# Shaping a nanobody against a NadR/Ttd14 AAA domain

A phenylalanine, with its flat, nonpolar ring, sits on a helix among polar and charged neighbours. It belongs to our target, a NadR/Ttd14 AAA domain-containing protein from the Terrabacteria group.

The target sequence is: MVKKYVLTGGPGAGKTSLLIYLEMLGELTIREASEDLIRYQHALGVAPRLDPNFEEKVLKLQLSRERNISPTWHRVFLDRGLLDVLGYYQFLNINPSELMQSVIQRLQQEKVYEKIFLIEHQRVIETTSIRIENIEQALYIEKLQAENYKQFGYEVIRIPFDSVKVRTEMILSNL

The binder is a 113-residue nanobody, which starts as: DVQLQASGGGSVQAGGSLRLSCVASQNVSRFFNVGWYRQVPGSQRERVALIALGQIRLAGSVEGRFTISRDNAKNSIYLQMNNLKPEDSAVYYCRALKYKHYWGQGTQVTVSS

Structure prediction before any mutation:
Amino acid sequence: MVKKYVLTGGPGAGKTSLLIYLEMLGELTIREASEDLIRYQHALGVAPRLDPNFEEKVLKLQLSRERNISPTWHRVFLDRGLLDVLGYYQFLNINPSELMQSVIQRLQQEKVYEKIFLIEHQRVIETTSIRIENIEQALYIEKLQAENYKQFGYEVIRIPFDSVKVRTEMILSNL
Amino acid sequence: DVQLQASGGGSVQAGGSLRLSCVASQNVSRFFNVGWYRQVPGSQRERVALIALGQIRLAGSVEGRFTISRDNAKNSIYLQMNNLKPEDSAVYYCRALKYKHYWGQGTQVTVSS
């Protein structure tokens, strides 16, 4: 059975560069569904984050991608998992759809992911800049994501801020 | 802790307008997200409008009719409601997120046909 490894965390934690580095090492990866949906909707001339159904479309795309993982793959690294989508439902205070409810029920009954890696944001020394407010929100989302995976019975392995190479070595040594 | 005080409800005929206000005891620019919700008796509280992640989200039923905004100088969050319909009748609540969820007390909106 293919082993699915999730990289989770807040926005701006460096997950994209880690996934690119893993790909360069020959690992299979799945890109973040929300990023691709934004790109797709932009190409259509639609304002992605103004779409009231955006998070539901992200959920559907994530489910499709996870369902299409080849059973012949040994392992795959995911840029966010299904519980990351739940975290955004909670952050945005969206009532769970029937689809989201069914996903929650399945994940309560089944272990879908092998391990969860929390890609920690850089902890910033306090300043009076706008950057501090953006970091506070990113850290809040990071914590929310980690708490959701823990509540669903996953061990969450923390990957502290460091160079891409060091963080990748931490991930690969904890498979 | 944060206190939210909602006001501006009242009775209006269909097609009318109301502006709801929510005054916060702290700087509204520091909230991660802010929004307006409504509830009719026997139903779940539903989201009407939200400011989050630098963007505005509106329920489909109020799109084009309602507008949400912030005024940082007045520590206030507003819901401008235009072209009101009887189905908009509800108790309206403001909400903010900053590590905790904060709710205002409700303000009644009644739209008569």

Numbering runs sequentially along each chain, without an antibody scheme. CDR1, CDR2 and CDR3 are the binder's variable loops. Every structure and every effect on binding here is computed, not measured. Each design changes the running best, which at first is the starting nanobody.

## 1. L50R

Would you classify L50R, in the binder's CDR2, as affinity-enhancing, affinity-reducing or neutral? It is predicted to reduce affinity.

A compact hydrophobic side chain becomes long and positively charged. Neither the starting nanobody nor this design can be placed reliably on the target, so no contacts explain the difference. L50 stays.

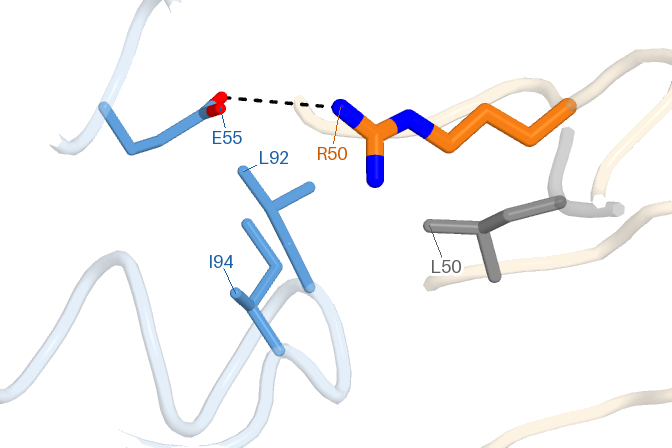
L50R near target E55, L92 and I94, with the old side chain in gray, the new one in orange and target residues in blue. In every panel, a dashed line is a polar contact in that particular model; the text counts only contacts that most of the models share.

## 2. L50Y, L53I and Y99P

Would you expect L50Y and L53I in CDR2, with Y99P in CDR3, to loosen the binder's hold? Yes, the modelled hold loosens.

Position 50 gains an aromatic ring, position 53 branches closer to the backbone, and position 99 trades its aromatic ring for backbone-restricting proline. The binder's placement remains uncertain, and no single change can be blamed. All are dropped.

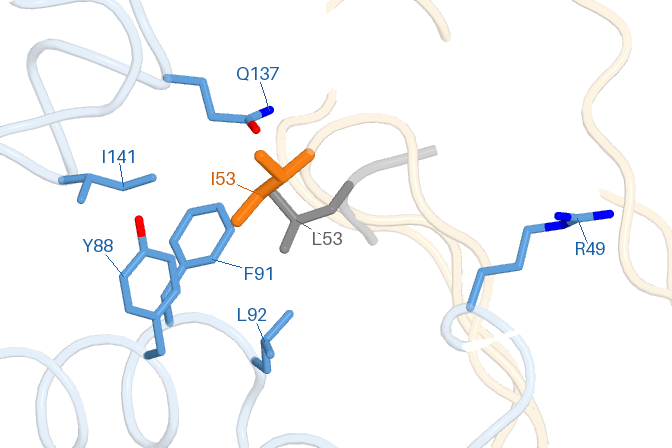
L53I, shown with target residues including F91, L92 and Q137.

## 3. F32I and N33Y

Can you tell whether F32I and N33Y, both in CDR1, tend to improve or spoil binding? In the prediction, they spoil it.

Together they move an aromatic ring one step along the loop and remove a small polar amide. Without a dependable arrangement before or after, the cause stays open, and the starting sequence stands.

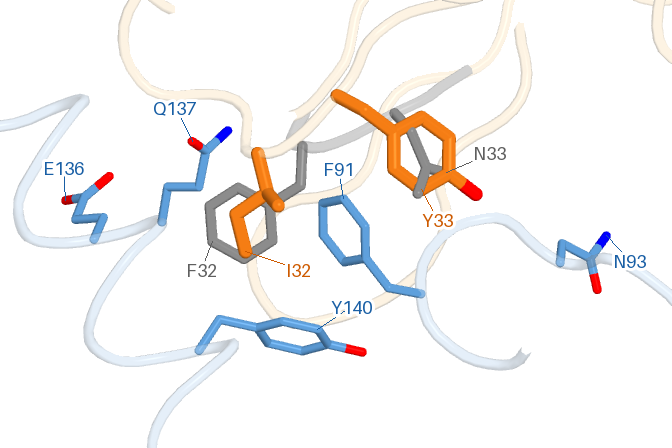
F32I and N33Y beside target F91, N93, E136, Q137 and Y140.

## 4. F32L, L53T and L97I

Would F32L, L53T and L97I, one in each CDR, hurt the binder's grip? Yes, they are predicted to weaken it.

CDR1 loses a ring, CDR2 gains a small polar side chain, and CDR3 swaps leucine for its isomer. No clear interface emerges to show which matters, and none is kept.

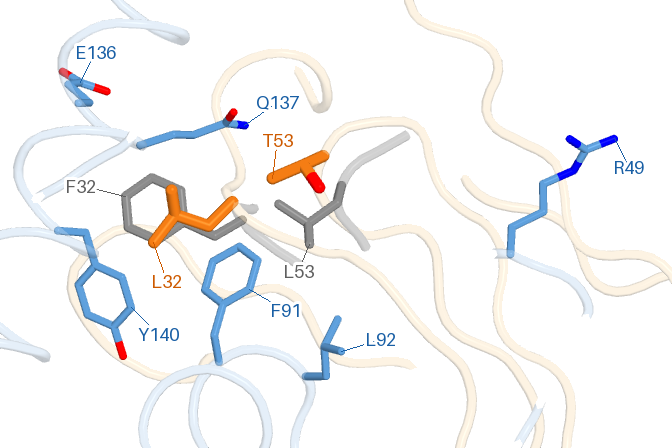
F32L and L53T among target residues including F91, L92, E136 and Y140.

## 5. L97N and K98R

If L97N and K98R are made in CDR3, would you call the result a stronger or weaker binder? Weaker, by the computation.

Asparagine makes position 97 polar, while arginine preserves the positive charge at 98. The binder still has no settled position from which to read contacts. The pair is discarded.

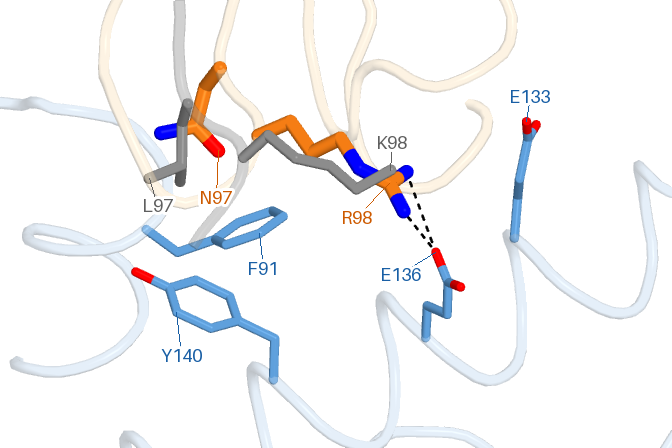
K98R and L97N with target F91, E133, E136 and Y140.

## 6. L97V

The design carrying L97V in CDR3 binds about as well as the running best: true or false? False; it is predicted to bind worse.

Valine remains hydrophobic but is shorter than leucine. Reach or shape may therefore matter here, although there are no trustworthy contacts to confirm it. L97 stays.

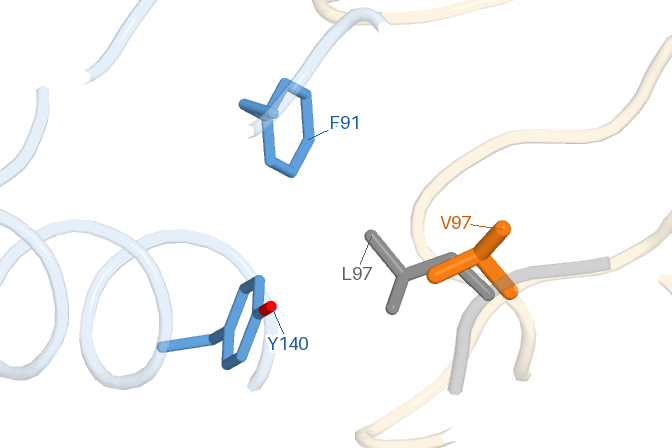
L97V near target F91 and Y140.

## 7. K98E

Is K98E, in CDR3, affinity-enhancing, affinity-reducing or neutral? It is computed to be affinity-reducing.

The change turns a positive side chain negative. The binder's location is as doubtful as before, so the loss cannot be tied to a particular target charge. The running best is unchanged.

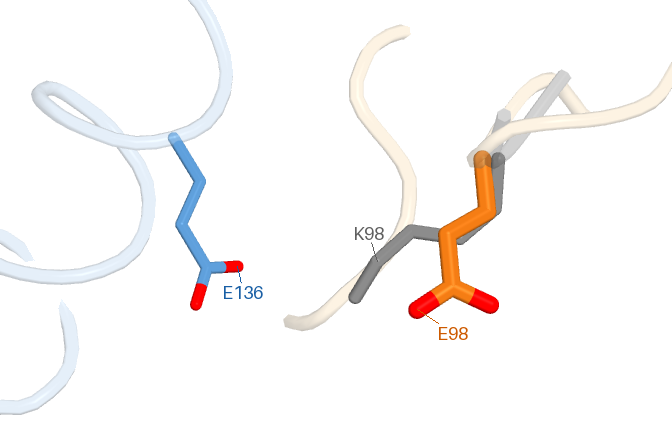
K98E beside target E136.

## 8. R30H and L50D

Should R30H in CDR1 and L50D in CDR2 loosen the hold on the target? Yes, the predicted hold is looser.

Histidine is shorter than arginine and mostly uncharged, and aspartate puts an acid in place of a hydrophobic group. Both shift the binder's charge toward negative, but the complex is too uncertain to explain the result. Neither goes forward.

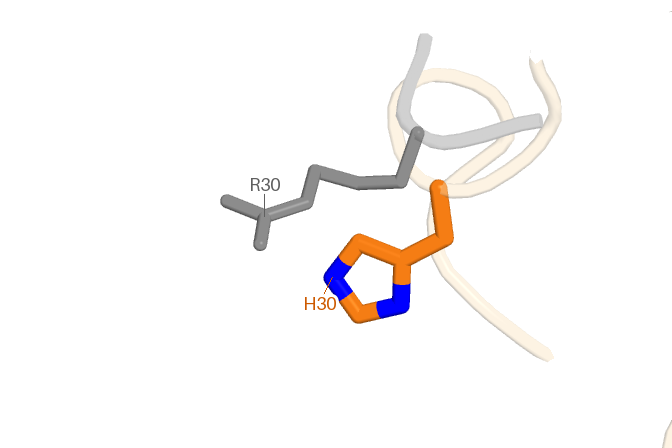
R30H, with the old binder laid onto the new pose and no target residue close enough to draw.

## 9. K98Y

Could you say whether K98Y, in CDR3, tends to improve or spoil binding? It improves predicted binding greatly.

With lysine, the binder has no reliable placement. With tyrosine, it takes up a defined position in which Y98 hydrogen-bonds to target E136 and rests against that helical residue.

Tyrosine offers a hydroxyl that can donate to a carboxylate, along with a broad ring for packing. That combination plausibly matters more than charge, since lysine could attract E136 yet fares worse, as do the designs with arginine or glutamate here. The K98Y design becomes the running best.

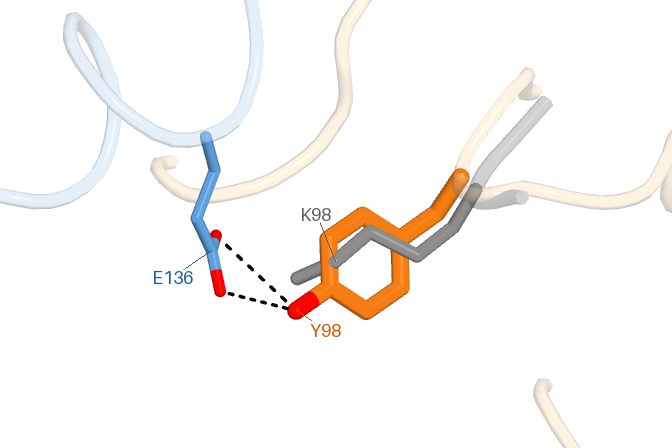
K98Y beside target E136.

## 10. F32L

Would F32L alone, in CDR1, hurt the grip of the new running best? Yes, modelled binding weakens sharply.

Binder F32 nestles against target F91, E136, Q137 and Y140. With leucine there, the whole binder loses its defined placement. As this change is isolated, we can infer that hydrophobicity alone is insufficient: the larger, flat ring probably fits among these aromatic and polar side chains in a way leucine cannot. F32 stays.

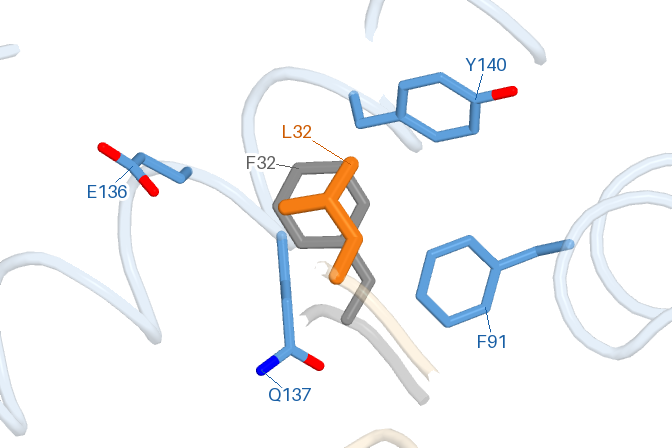
F32L with target F91, E136, Q137 and Y140.

## 11. L58D and R95Y

With L58D in CDR2 and R95Y in CDR3, is the binder stronger or weaker? Stronger, according to the prediction.

Binder L58 only grazes target L50 and P52, whereas D58 forms a backbone-to-backbone hydrogen bond with R49 in the same target loop. That bond does not use the aspartate's charge. Binder Y95 lies against target N93, just as the arginine does.

Elsewhere, binder N33 now meets target F91, and binder R57 meets target L92, suggesting a small adjustment in fit. Neither change can claim the gain alone, and both join the running best.

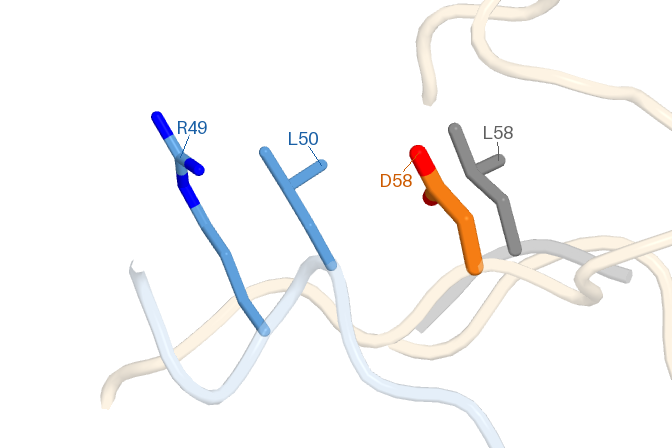
L58D near target R49 and L50.

## 12. R30A, I56T and Y99W

True or false: a design with R30A, I56T and Y99W, one in each CDR, binds about as well as the running best? False; it is expected to bind far worse.

Binder R30 forms a salt bridge with target E136, which alanine cannot replace. Binder I56 leans on target R49, while the smaller threonine merely brushes target R49 and L50. Binder W99 keeps the tyrosine's contact with target Y140 and adds L139.

The lost charge pair and thinner CDR2 packing are plausible causes, though the bulkier tryptophan is not cleared. All are dropped.

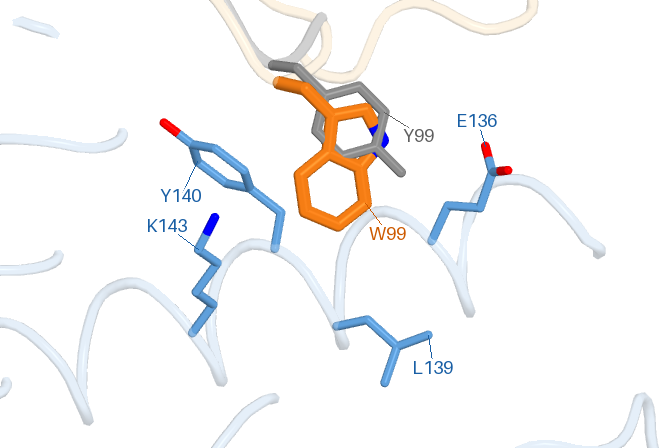
Y99W with target E136, L139, Y140 and K143.

## 13. F31L, L50S and Q55N

How would you classify F31L in CDR1, with L50S and Q55N in CDR2: enhancing, reducing or neutral? Together they enhance predicted affinity.

None of the new residues keeps steady contact with the target. Position 31 has none to begin with, binder L50 gives up its packing against target L92, and binder Q55 gives up a faint touch on target P48.

The gains appear elsewhere. Binder N33 stops packing against target F91 but hydrogen-bonds to the backbone of target L92, while Y37 in the binder's framework bonds to the backbone of target L92 and N93. Smaller side chains may let these polar groups settle closer, though no change is isolated. This design becomes the running best.

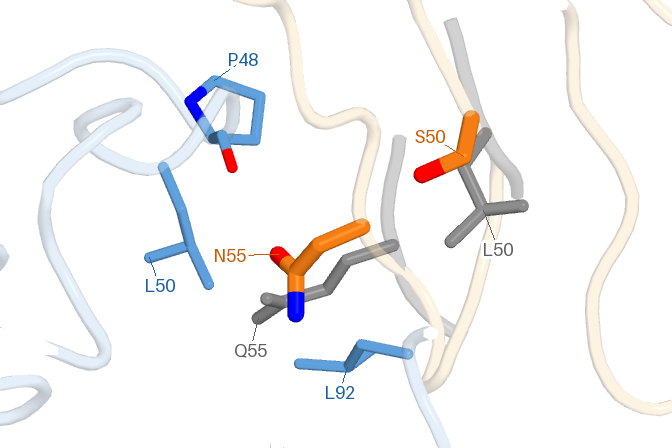
Q55N and L50S near target P48, L50 and L92.

## 14. N55D, A59V and L97V

Do you expect N55D and A59V in CDR2, with L97V in CDR3, to loosen the hold? Yes, the computed hold loosens greatly.

In the running best, N55 has no lasting target contact, A59 skims target P52, and L97 presses against target F91 and Y140. After the changes, the binder can no longer be placed with any assurance. Valine may fall short of those rings, which would fit design 6, but the added charge or bulk in CDR2 could contribute. None is kept.

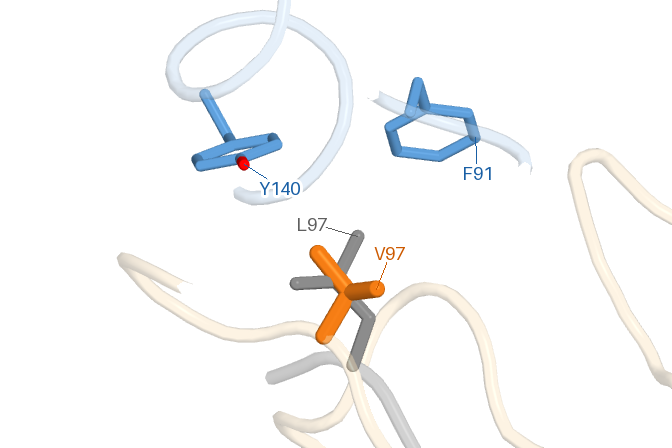
L97V beside target F91 and Y140.

## 15. F32P, L53H and L97M

Would you say that F32P, L53H and L97M, spread over the three CDRs, improve or spoil binding? They spoil it badly in the prediction.

The binder sits differently on the target. P32 touches target F91 and L92, losing the phenylalanine's contacts with E136, Q137 and Y140. H53 retains the leucine's contact with target F91 and adds Y140, while M97 leaves those rings for target E133, N134 and Q137.

Losing the binder's F32 ring is a likely factor, given design 10, but the shifted arrangement prevents a clean attribution. The running best stands.

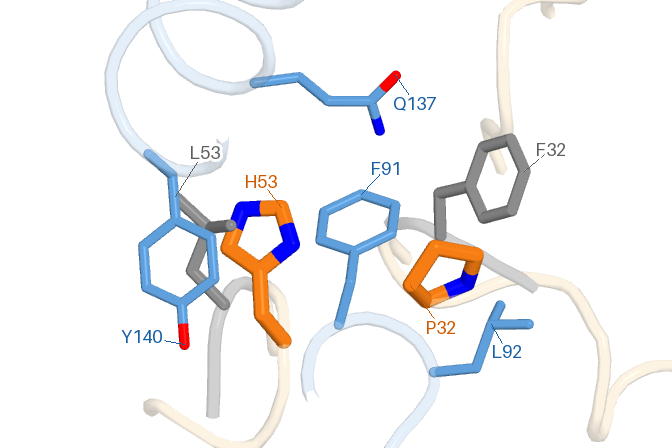
F32P and L53H with target F91, L92, Q137 and Y140, the old binder laid onto the new pose.

## 16. D58Q

Would D58Q, in CDR2, hurt the binder's grip? No, predicted binding holds about steady.

By now, binder D58 only grazes target R49 and P52, and glutamine similarly brushes target L50 and P52. The negative charge thus seems to matter little at this edge of the interface. With nothing clearly gained, D58 stays.

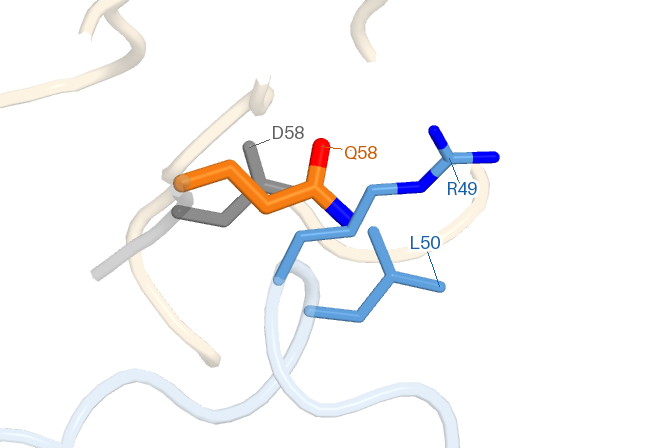
D58Q near target R49 and L50.

## What this target wants from a binder

The best overall is design 13, which carries F31L, L50S, Q55N, L58D, R95Y and K98Y. It has a well-defined modelled interface and is predicted to bind far better than the start.

Its sequence is: DVQLQASGGGSVQAGGSLRLSCVASQNVSRLFNVGWYRQVPGSQRERVASIALGNIRDAGSVEGRFTISRDNAKNSIYLQMNNLKPEDSAVYYCYALYYKHYWGQGTQVTVSS

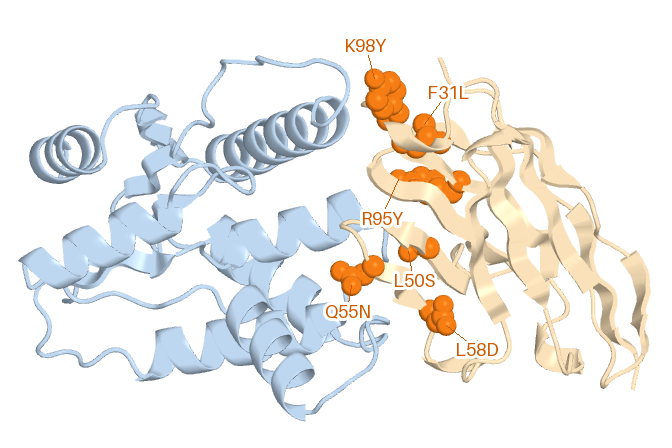
The whole final complex, with the target in pale blue, the binder in pale orange and side chains that differ from the start as orange spheres.

The predictions favor aromatic and hydrophobic cover for target F91 and Y140. Binder F32 and L97 touch both rings, L53 meets F91, and Y99 meets Y140. Beside them, target E136 is served by a salt bridge from binder R30 and by hydrogen bonding and packing from Y98. Phenylalanine at 32 and tyrosine at 98 have the firmest support, because single changes there have large effects.

Along target F91 to N95, the predictions favor hydrogen-bonding partners. Binder N33 bonds to the backbone of F91 and L92, and binder Y37 to that of L92 and N93. In the binder's framework, Q44 also bonds to target N95 and R47 lies against target I94. Binder Y95 rests on target N93, while binder R57 covers target L92 and forms a salt bridge with E55. None of these binder residues is tested singly.

Smaller side chains at binder positions 31, 50 and 55 are favored as a group, and position 58 accepts an acid or an amide. The predictions argue against removing the ring at 32, placing a charge at 98 or shortening L97 and, less certainly, against giving up the positive charge at 30 or the hydrophobic side chain at 56.